The starting design was an antibody Fv modelled against a DUF2188 domain-containing protein from Leifsonia, lying across a helix, the loop after it and the adjoining strands.

Target sequence: MARLIYGKLVELTDQAVRYRFAENQDEQWDGTLVIPRADPEAWYVDGAEERSSSAAAIVAKARRAFDRTGEWPEGVAFQS

Starting design: VH: EVQLVESGGGLIQPGGSLRLSCAASGLTISDKMMSWVRQAPGKGLEWVSVIRGDGDTYYADSVKGRFTISRDNSKNTLYLQMNSLRAEDTAVYYCARDNNMYNSWGQGTLVTVSS VL: DIQMTQSPSSLSASVGDRVTITCQASQDIDDDLNWYQQKPGKAPKLLIYDASFLQTGVPSRFSGSGSGTDFTFTISSLQPEDIATYYCQQLYEVELTFGQGTRLEIK

Co-folded model of the target and the binder:
């Protein structure tokens, strides 16, 4: 069965973009990811040593939306 | 709650000009991608123009050079300046917030271009 | 521009039927595809975003699937209020093109 992954924008500053992410729409968040605006490739999960596949999917989709629209999306949804 | 309200449509002769407005509430549009989409009577939806969050603008080939999308951030209002109007521009014009998760459309305003 | 080909252009079905509409993109668009319902005299309403995600407040009988170039929209059990025209739209590039629409009628 395909995995459903959701991200919600919780902070947008000059330095970074932060998303809460989860495998559900019930706001039972699995964590917070951080995307440095000057170097988005250096993104990470707050308080974690490793990138999760769920967070990676949200980052990839958020960056693509930003590239297309010129704005960081308030919500992100991905199906693996 | 996001609301988008279009105005400025009407009857105009070919070669004329109109300016459409889209007043937004519940959403600050200054850094958002916003679009105009039109629908000729009995026909499908046709994308017309977009302004990106960074202010860059794009147009369908059918309107390029004649239409200009813009916004006034102090009024939180999106505009479509339509010049050199043609009969084929006759349509209901919608303004839209084209965010995948947070999508909103206005009610539309009718532009009729006829002799 | 990315061309969106929607099929069928119209169809007629009975209440309770399973209805399927397809949309094909002229190039790979990942899952950047929306489905809209438009009733006569009204603005389009978003039903499905990013190919498969149900918009808030939309009945669960509506669903979508696909990625790449081939996308499917399904109504699992057709209701009388589902009479409308349905459109797909790609959001892969800034030129946000639509399919030509599918007019759905109830027998």
């Amino acid at each position: 069965m395909a995995r459903l992954i959701y991200g919600k924008l919780v902070e947008l500053t000059d330095q970074a973009v932060r998303y809460r992410f989860a495998e559900n729409q019930d706001e039972q968040w699995d964590g917070t990811l951080v995307i440095p605006r000057a170097d988005p490739e250096a993104w990470y999960v707050d308080g974690a040593e490793e990138r999760s596949s769920s967070a990676a999917a949200i980052v990839a989709k958020a960056r693509r939306a930003f590239d297309r629209t010129g704005e960081w999306p308030e919500g992100v949804a991905f199906q693996s | 709650e996001v609301q988008l309200v279009e105005s400025g449509g009407g009857l105009i002769q070919p070669g004329g000009s109109l300016r459409l407005s889209c007043a937004a509430s519940g959403l600050t549009i200054s850094d958002k991608m916003m679009s105009w989409v039109r629908q000729a009577p009995g026909k499908g939806l046709e994308w017309v123009s977009v302004i990106r969050g960074d202010g860059d603008t794009y147009y369908a080939d059918s309107v390029k050079g004649r239409f200009t999308i813009s916004r006034d951030n102090s009024k939180n209002t999106l505009y479509l300046q339509m010049n050199s109007l043609r009969a084929e521009d006759t349509a209901v014009y919608y303004c839209a917030r084209d965010n995948n998760m947070y999508n909103s459309w206005g009610q539309g305003t009718l532009v009729t271009v006829s002799s | 521009d990315i061309q969106m080909t929607q099929s069928p252009s119209s169809l007629s079905a009975s209440v309770g039927d399973r209805v399927t509409i397809t949309c094909q993109a002229s190039q790979d668009i990942d899952d950047d595809l929306n489905w809209y319902q438009q009733k006569p005299g009204k603005a389009p309403k978003l039903l499905i975003y990013d190919a498969s995600f149900l918009q808030t407040g939309v009945p669960s009988r509506f669903s979508g699937s696909g990625s790449g170039t081939d996308f499917t929209f399904t109504i699992s059990s057709l209701q009388p209020e589902d009479i409308a025209t349905y459109y797909c739209q790609q959001l892969y590039e800034v030129e946000l093109t639509f399919g030509q629409g599918t007019r759905l009628e109830i027998k």

All structures and outcomes were computed rather than measured, with each replacement judged from its predicted interface. Binder residues are marked HC (heavy chain) or LC (light chain), unmarked residues are the target's, and numbering is sequential along each chain.

The heavy chain held the helix end and the loop. HC R52 hydrogen-bonded to the backbone of D67 and R68, HC G53 bonded backbone to backbone with T69, and HC K32, HC M33 and HC R97 surrounded E71. Light-chain aspartates paired with K61 and R64 on the helix, while HC M101 and LC F53 rested on the strands.

Trial 1 introduced LC D30E/E93D, where the aspartate had a salt bridge with R64 and the glutamate grazed R68. The variant scored level with the starting design, which remained the incumbent. Both contacts persisted, suggesting that acidic side-chain length mattered little here.

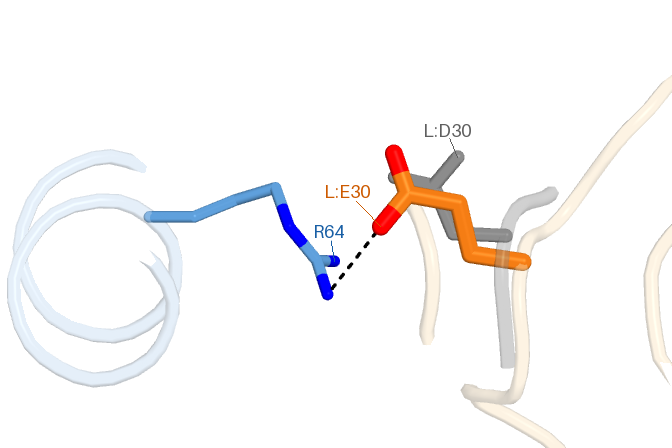
LC D30E is shown beside R64, with the old side chain gray, the new one orange and the target residue blue. Only one of the repeated predictions is pictured each time, with dashes for its possible hydrogen bonds; some don't hold up in repeat predictions, and the text doesn't count them.

Trial 2 tested LC D32E/F53I. The aspartate had paired with R64, and the phenylalanine had covered L4, Y6 and A77 through Q79. The predicted effect was positive, and the variant became the incumbent. LC E32 kept the salt bridge and also packed against R64, LC I53 retained the strand contacts except Y6, and LC V94 settled against R68. Glutamate's extra methylene may have improved the fit, although neither replacement was tested alone.

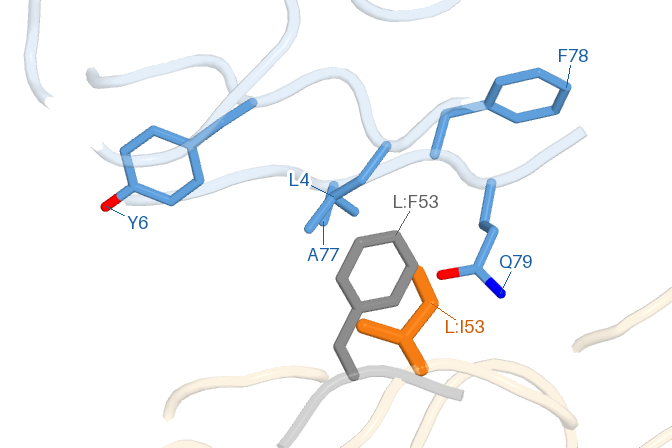
LC F53I is shown with L4, Y6, A77, F78 and Q79.

In trial 3, HC G53N/Y102G replaced the glycine bonded to T69 and a tyrosine lying against E74 and G75. It scored far below the incumbent. The pose shifted, with HC N53 touching T69 and G70 and bonding to the D67 backbone, while HC G102 made no lasting contact. HC R52 lost its backbone hydrogen bonds, so adding a side chain beside it may have pushed the loop out of register.

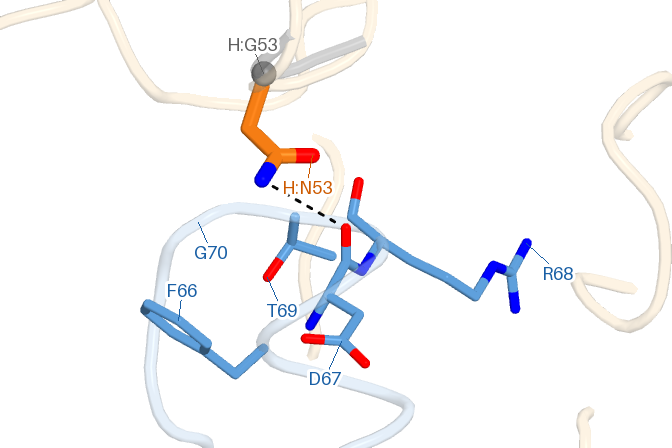
HC G53N is shown near F66 through G70, with the old binder laid onto the new pose.

Trial 4 made HC M33F/Y102F. The methionine had packed against T69 and formed a backbone hydrogen bond to E71, and the tyrosine had contacted E74 and G75. The pair was predicted to be severely damaging. No reliable pose emerged, so contacts could not explain the result, though a rigid ring may fit poorly where flexible methionine sat.

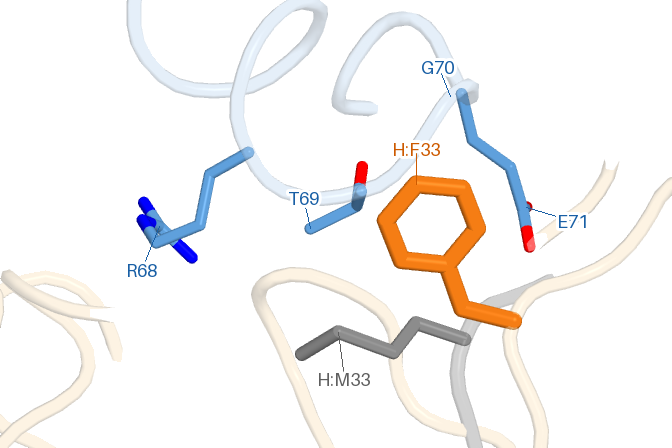
HC M33F is shown with R68, T69, G70 and E71.

Trial 5 combined HC Y102L, at the same tyrosine, with LC V94R, at the valine against R68. The variant was predicted to bind worse. Neither new residue held a contact, and although HC D98 gained a salt bridge with R68, HC K32 left E71 and HC M101 left Y6 and G75. Placing an arginine near the positive R68 was one plausible cause.

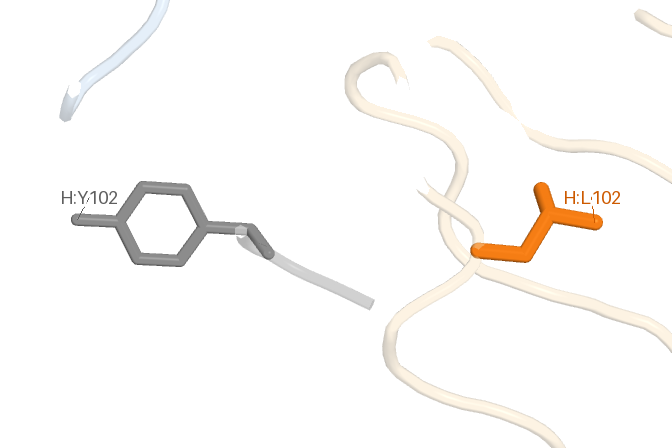
HC Y102L is shown with the old binder laid onto the new pose and no target residue close enough to draw.

In trial 6, LC D50T/L91D replaced an aspartate paired with K61 and a leucine packed against R68. Both together were predicted to be tolerated, without gain, and the incumbent stood. LC T50 lay against A77 and F78, and LC D91 kept only the backbone hydrogen bond to R68. LC E32 switched from R64 to K61, so gains and losses may have cancelled.

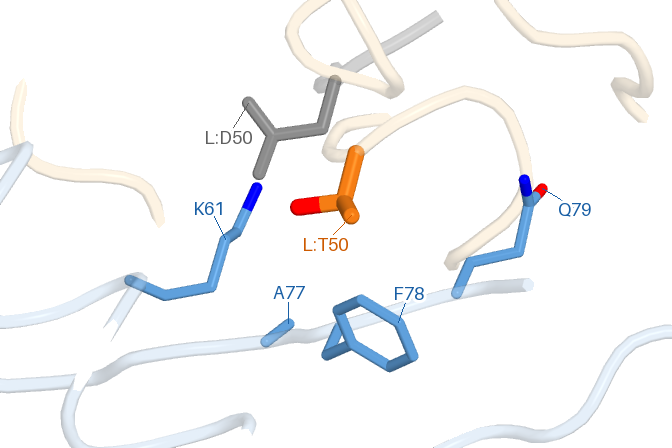
LC D50T is shown with K61, A77, F78 and Q79.

Trial 7 introduced HC D98M/Y102D, where the aspartate had grazed R68 and the tyrosine had rested on E74 and G75. This was computed to be favorable and was carried forward. HC M98 only brushed R68, HC D102 only brushed E74, and LC V94 loosened from R68. The contacts did not explain the gain, but the tyrosine's packing appeared dispensable in this pairing.

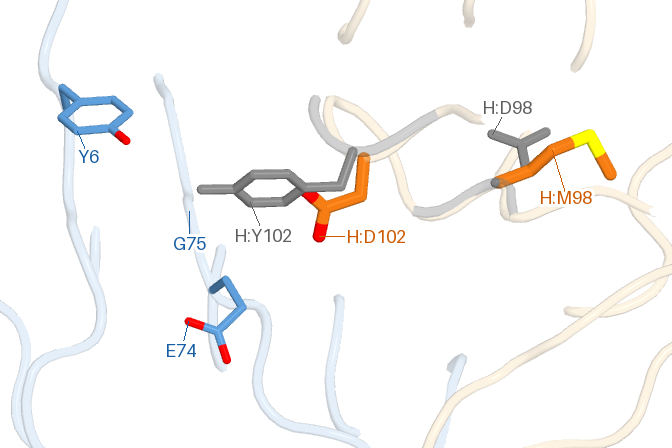
HC D98M/Y102D is shown with Y6, E74 and G75.

Trial 8 tested LC L91I/Y92W. The leucine had engaged R68 and the tyrosine R64, each through packing and a backbone hydrogen bond. The predicted effect was neutral, leaving the incumbent in place. LC W92 still packed against R64, whereas LC I91 no longer did so against R68. The backbone bonds survived, which may explain the tolerance.

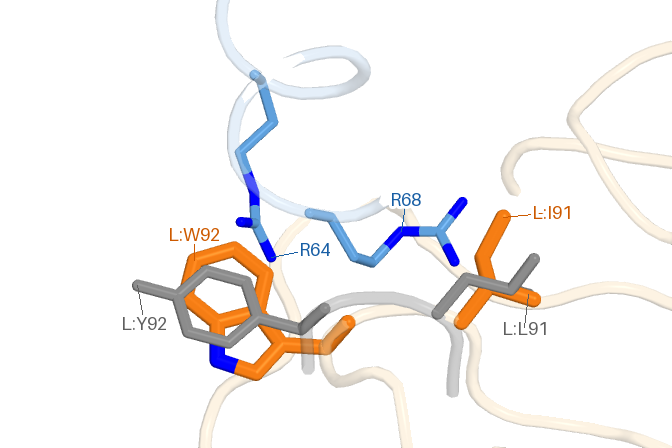
LC L91I/Y92W is shown beside R64 and R68.

In trial 9, HC G53Y/D54V changed the glycine bonded to T69 and an aspartate at the edge of G70. The variant was predicted to bind far worse. HC Y53 lay on G70 and E71 without the T69 bond, HC V54 had no stable contact, and HC K32 lost E71. The ring probably crowded a place suited to close backbone approach.

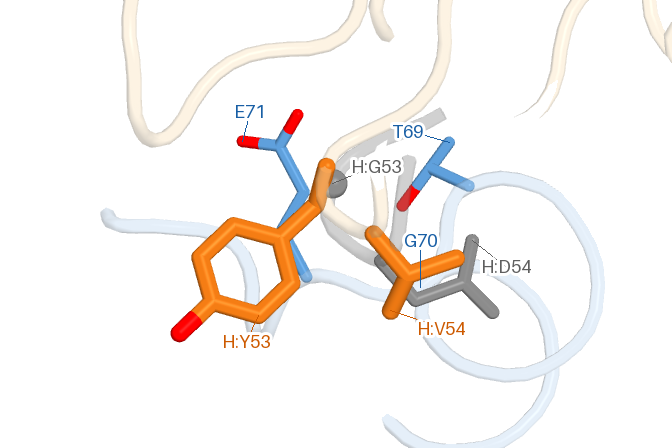
HC G53Y/D54V is shown with T69, G70 and E71.

Trial 10 made LC L91Q/V94Q. The leucine had packed against R68 and bonded to it through its backbone, while the valine scarcely reached it. The variant scored above the incumbent and replaced it. LC Q91 kept the packing but not the bond, LC Q94 hydrogen-bonded to the R68 backbone, and LC I53 lost L4. Long, neutral, polar side chains plausibly suited this helix end, though their separate contributions were unresolved.

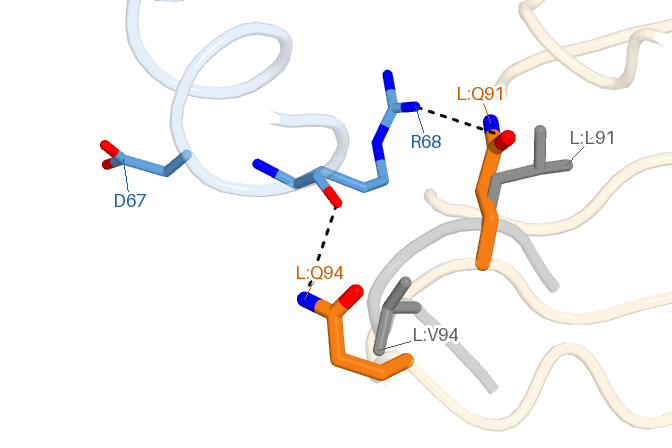
LC L91Q/V94Q is shown beside D67 and R68.

Trial 11 paired HC K32S with LC Q91R, at residues packed against E71 and R68, respectively. The predicted effect was strongly negative. HC S32 hardly reached E71, and LC R91, despite packing and a backbone bond, brought positive charge close to R68. Repulsion and the lost lysine contact probably outweighed gains elsewhere, including a salt bridge from HC R97 to E74.

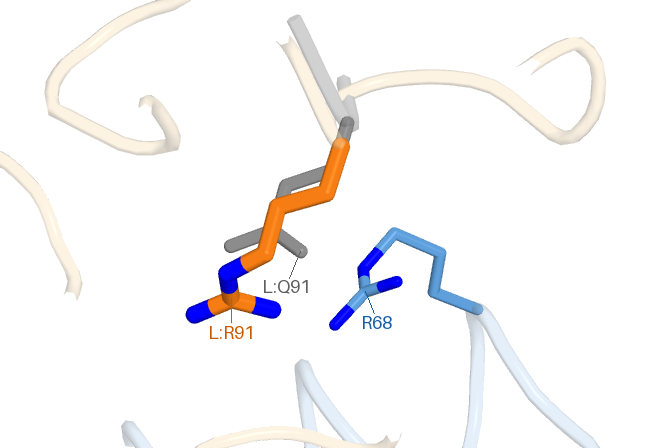
LC Q91R is shown beside R68.

Trial 12 tested HC R52L/N100S. The arginine had bonded to the D67 and R68 backbone and leaned on T69, and the asparagine had skimmed R68. The pair was computed to be unfavorable. HC L52 kept only the T69 packing, and HC S100 remained peripheral. The likely cost was that leucine's side chain cannot donate hydrogen bonds to carbonyls at a helix end.

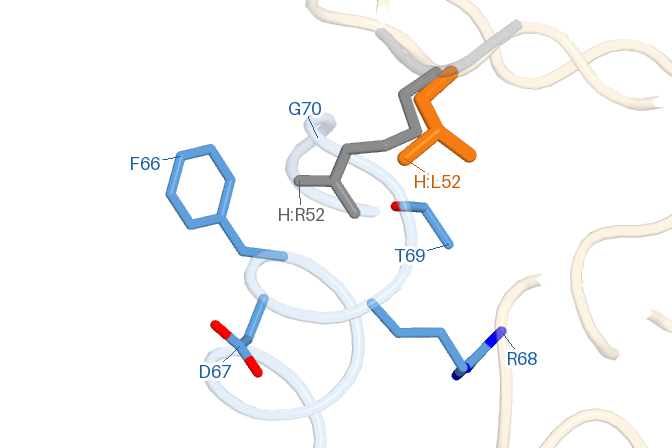
HC R52L is shown with F66 through G70.

In trial 13, HC G53L and LC S52V replaced residues hydrogen-bonded to T69 and Q79, respectively. The variant scored far below the incumbent. HC L53 kept the backbone bond but pressed on G70 and E71, and HC K32 again lost E71. LC V52 merely packed against Q79. Either loop crowding or the missing serine hydroxyl could have contributed.

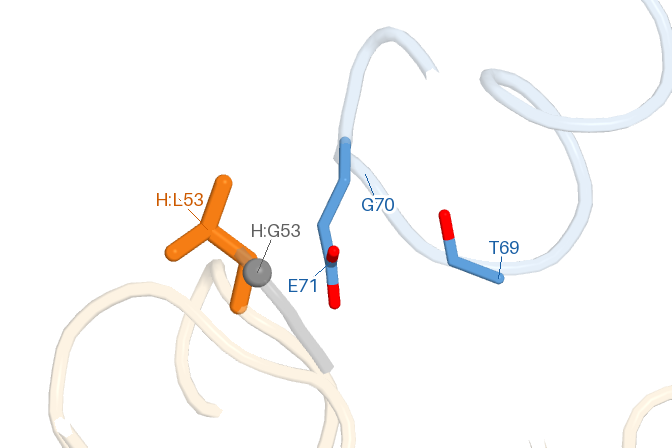
HC G53L is shown with T69, G70 and E71.

Trial 14 introduced HC R52I/D102P, changing the arginine bonded to D67 and R68 and the aspartate that brushed E74. This was predicted to be damaging. HC I52 retained only T69, and HC P102 made no persistent contact. The resemblance to the leucine variant again implicated the arginine's lost hydrogen bonds.

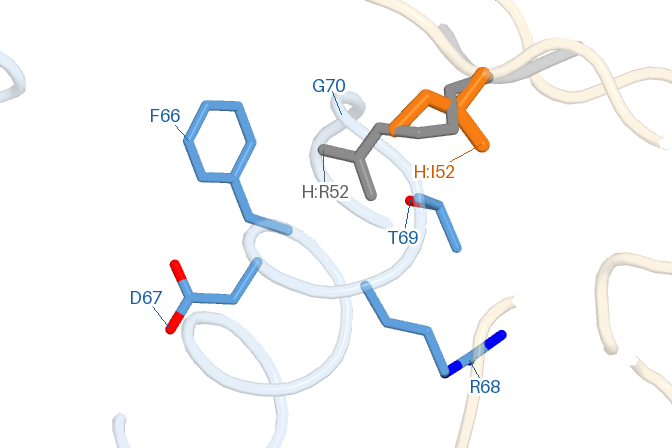
HC R52I is shown with F66 through G70.

Trial 15 combined HC G53E, at the glycine bonded to T69, with LC Q91L, at the glutamine against R68. It was computed to be highly unfavorable. HC E53 kept the backbone bond and lay against G70 and E71, while LC L91 only skimmed R68. Bulk was again the likely problem, perhaps aggravated by negative charge near E71 and the weaker light-chain contact.

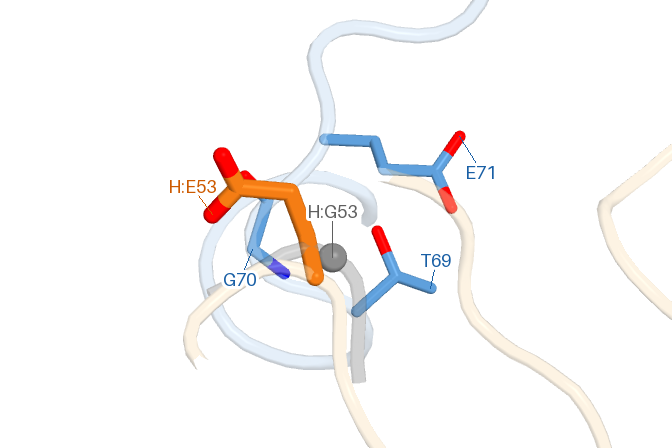
HC G53E is shown with T69, G70 and E71.

The best design was that of trial 10, carrying HC D98M/Y102D and LC D32E/F53I/L91Q/V94Q. It was predicted to bind far better than the start, with a confidently modelled interface.

Final design: VH: EVQLVESGGGLIQPGGSLRLSCAASGLTISDKMMSWVRQAPGKGLEWVSVIRGDGDTYYADSVKGRFTISRDNSKNTLYLQMNSLRAEDTAVYYCARMNNMDNSWGQGTLVTVSS VL: DIQMTQSPSSLSASVGDRVTITCQASQDIDDELNWYQQKPGKAPKLLIYDASILQTGVPSRFSGSGSGTDFTFTISSLQPEDIATYYCQQQYEQELTFGQGTRLEIK

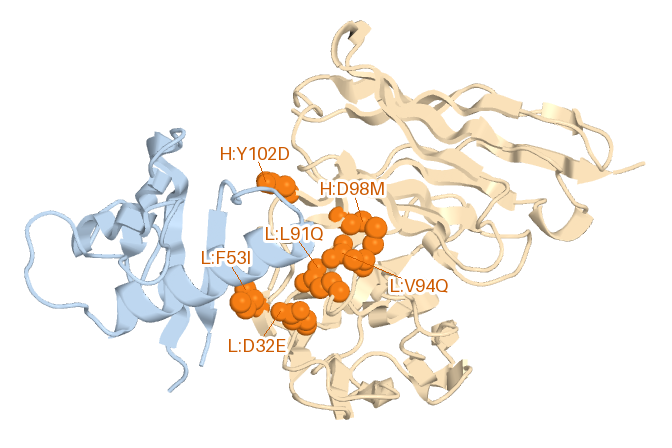
The final complex is shown with the target pale blue, the binder pale orange and side chains that differ from the start as orange spheres.

Overall, the predictions favored a close grip on the helix end and loop, with HC R52 donating hydrogen bonds to the backbone, HC G53 against T69, and HC K32, HC M33, HC R97 and HC N99 around E71. Along the helix, they favored acidic partners for K61 (LC D31 and LC D50) and R64 (LC E32), with neutral, polar LC Q91 and LC Q94 at R68. The strands suited hydrophobic HC M101 and LC I53, with LC S52 bonding to Q79. Although replacements were only tested in pairs, the predictions argued against a side chain in place of HC G53, aliphatic residues in place of HC R52, added positive charge near R68 and, more tentatively, an aromatic ring in place of HC M33.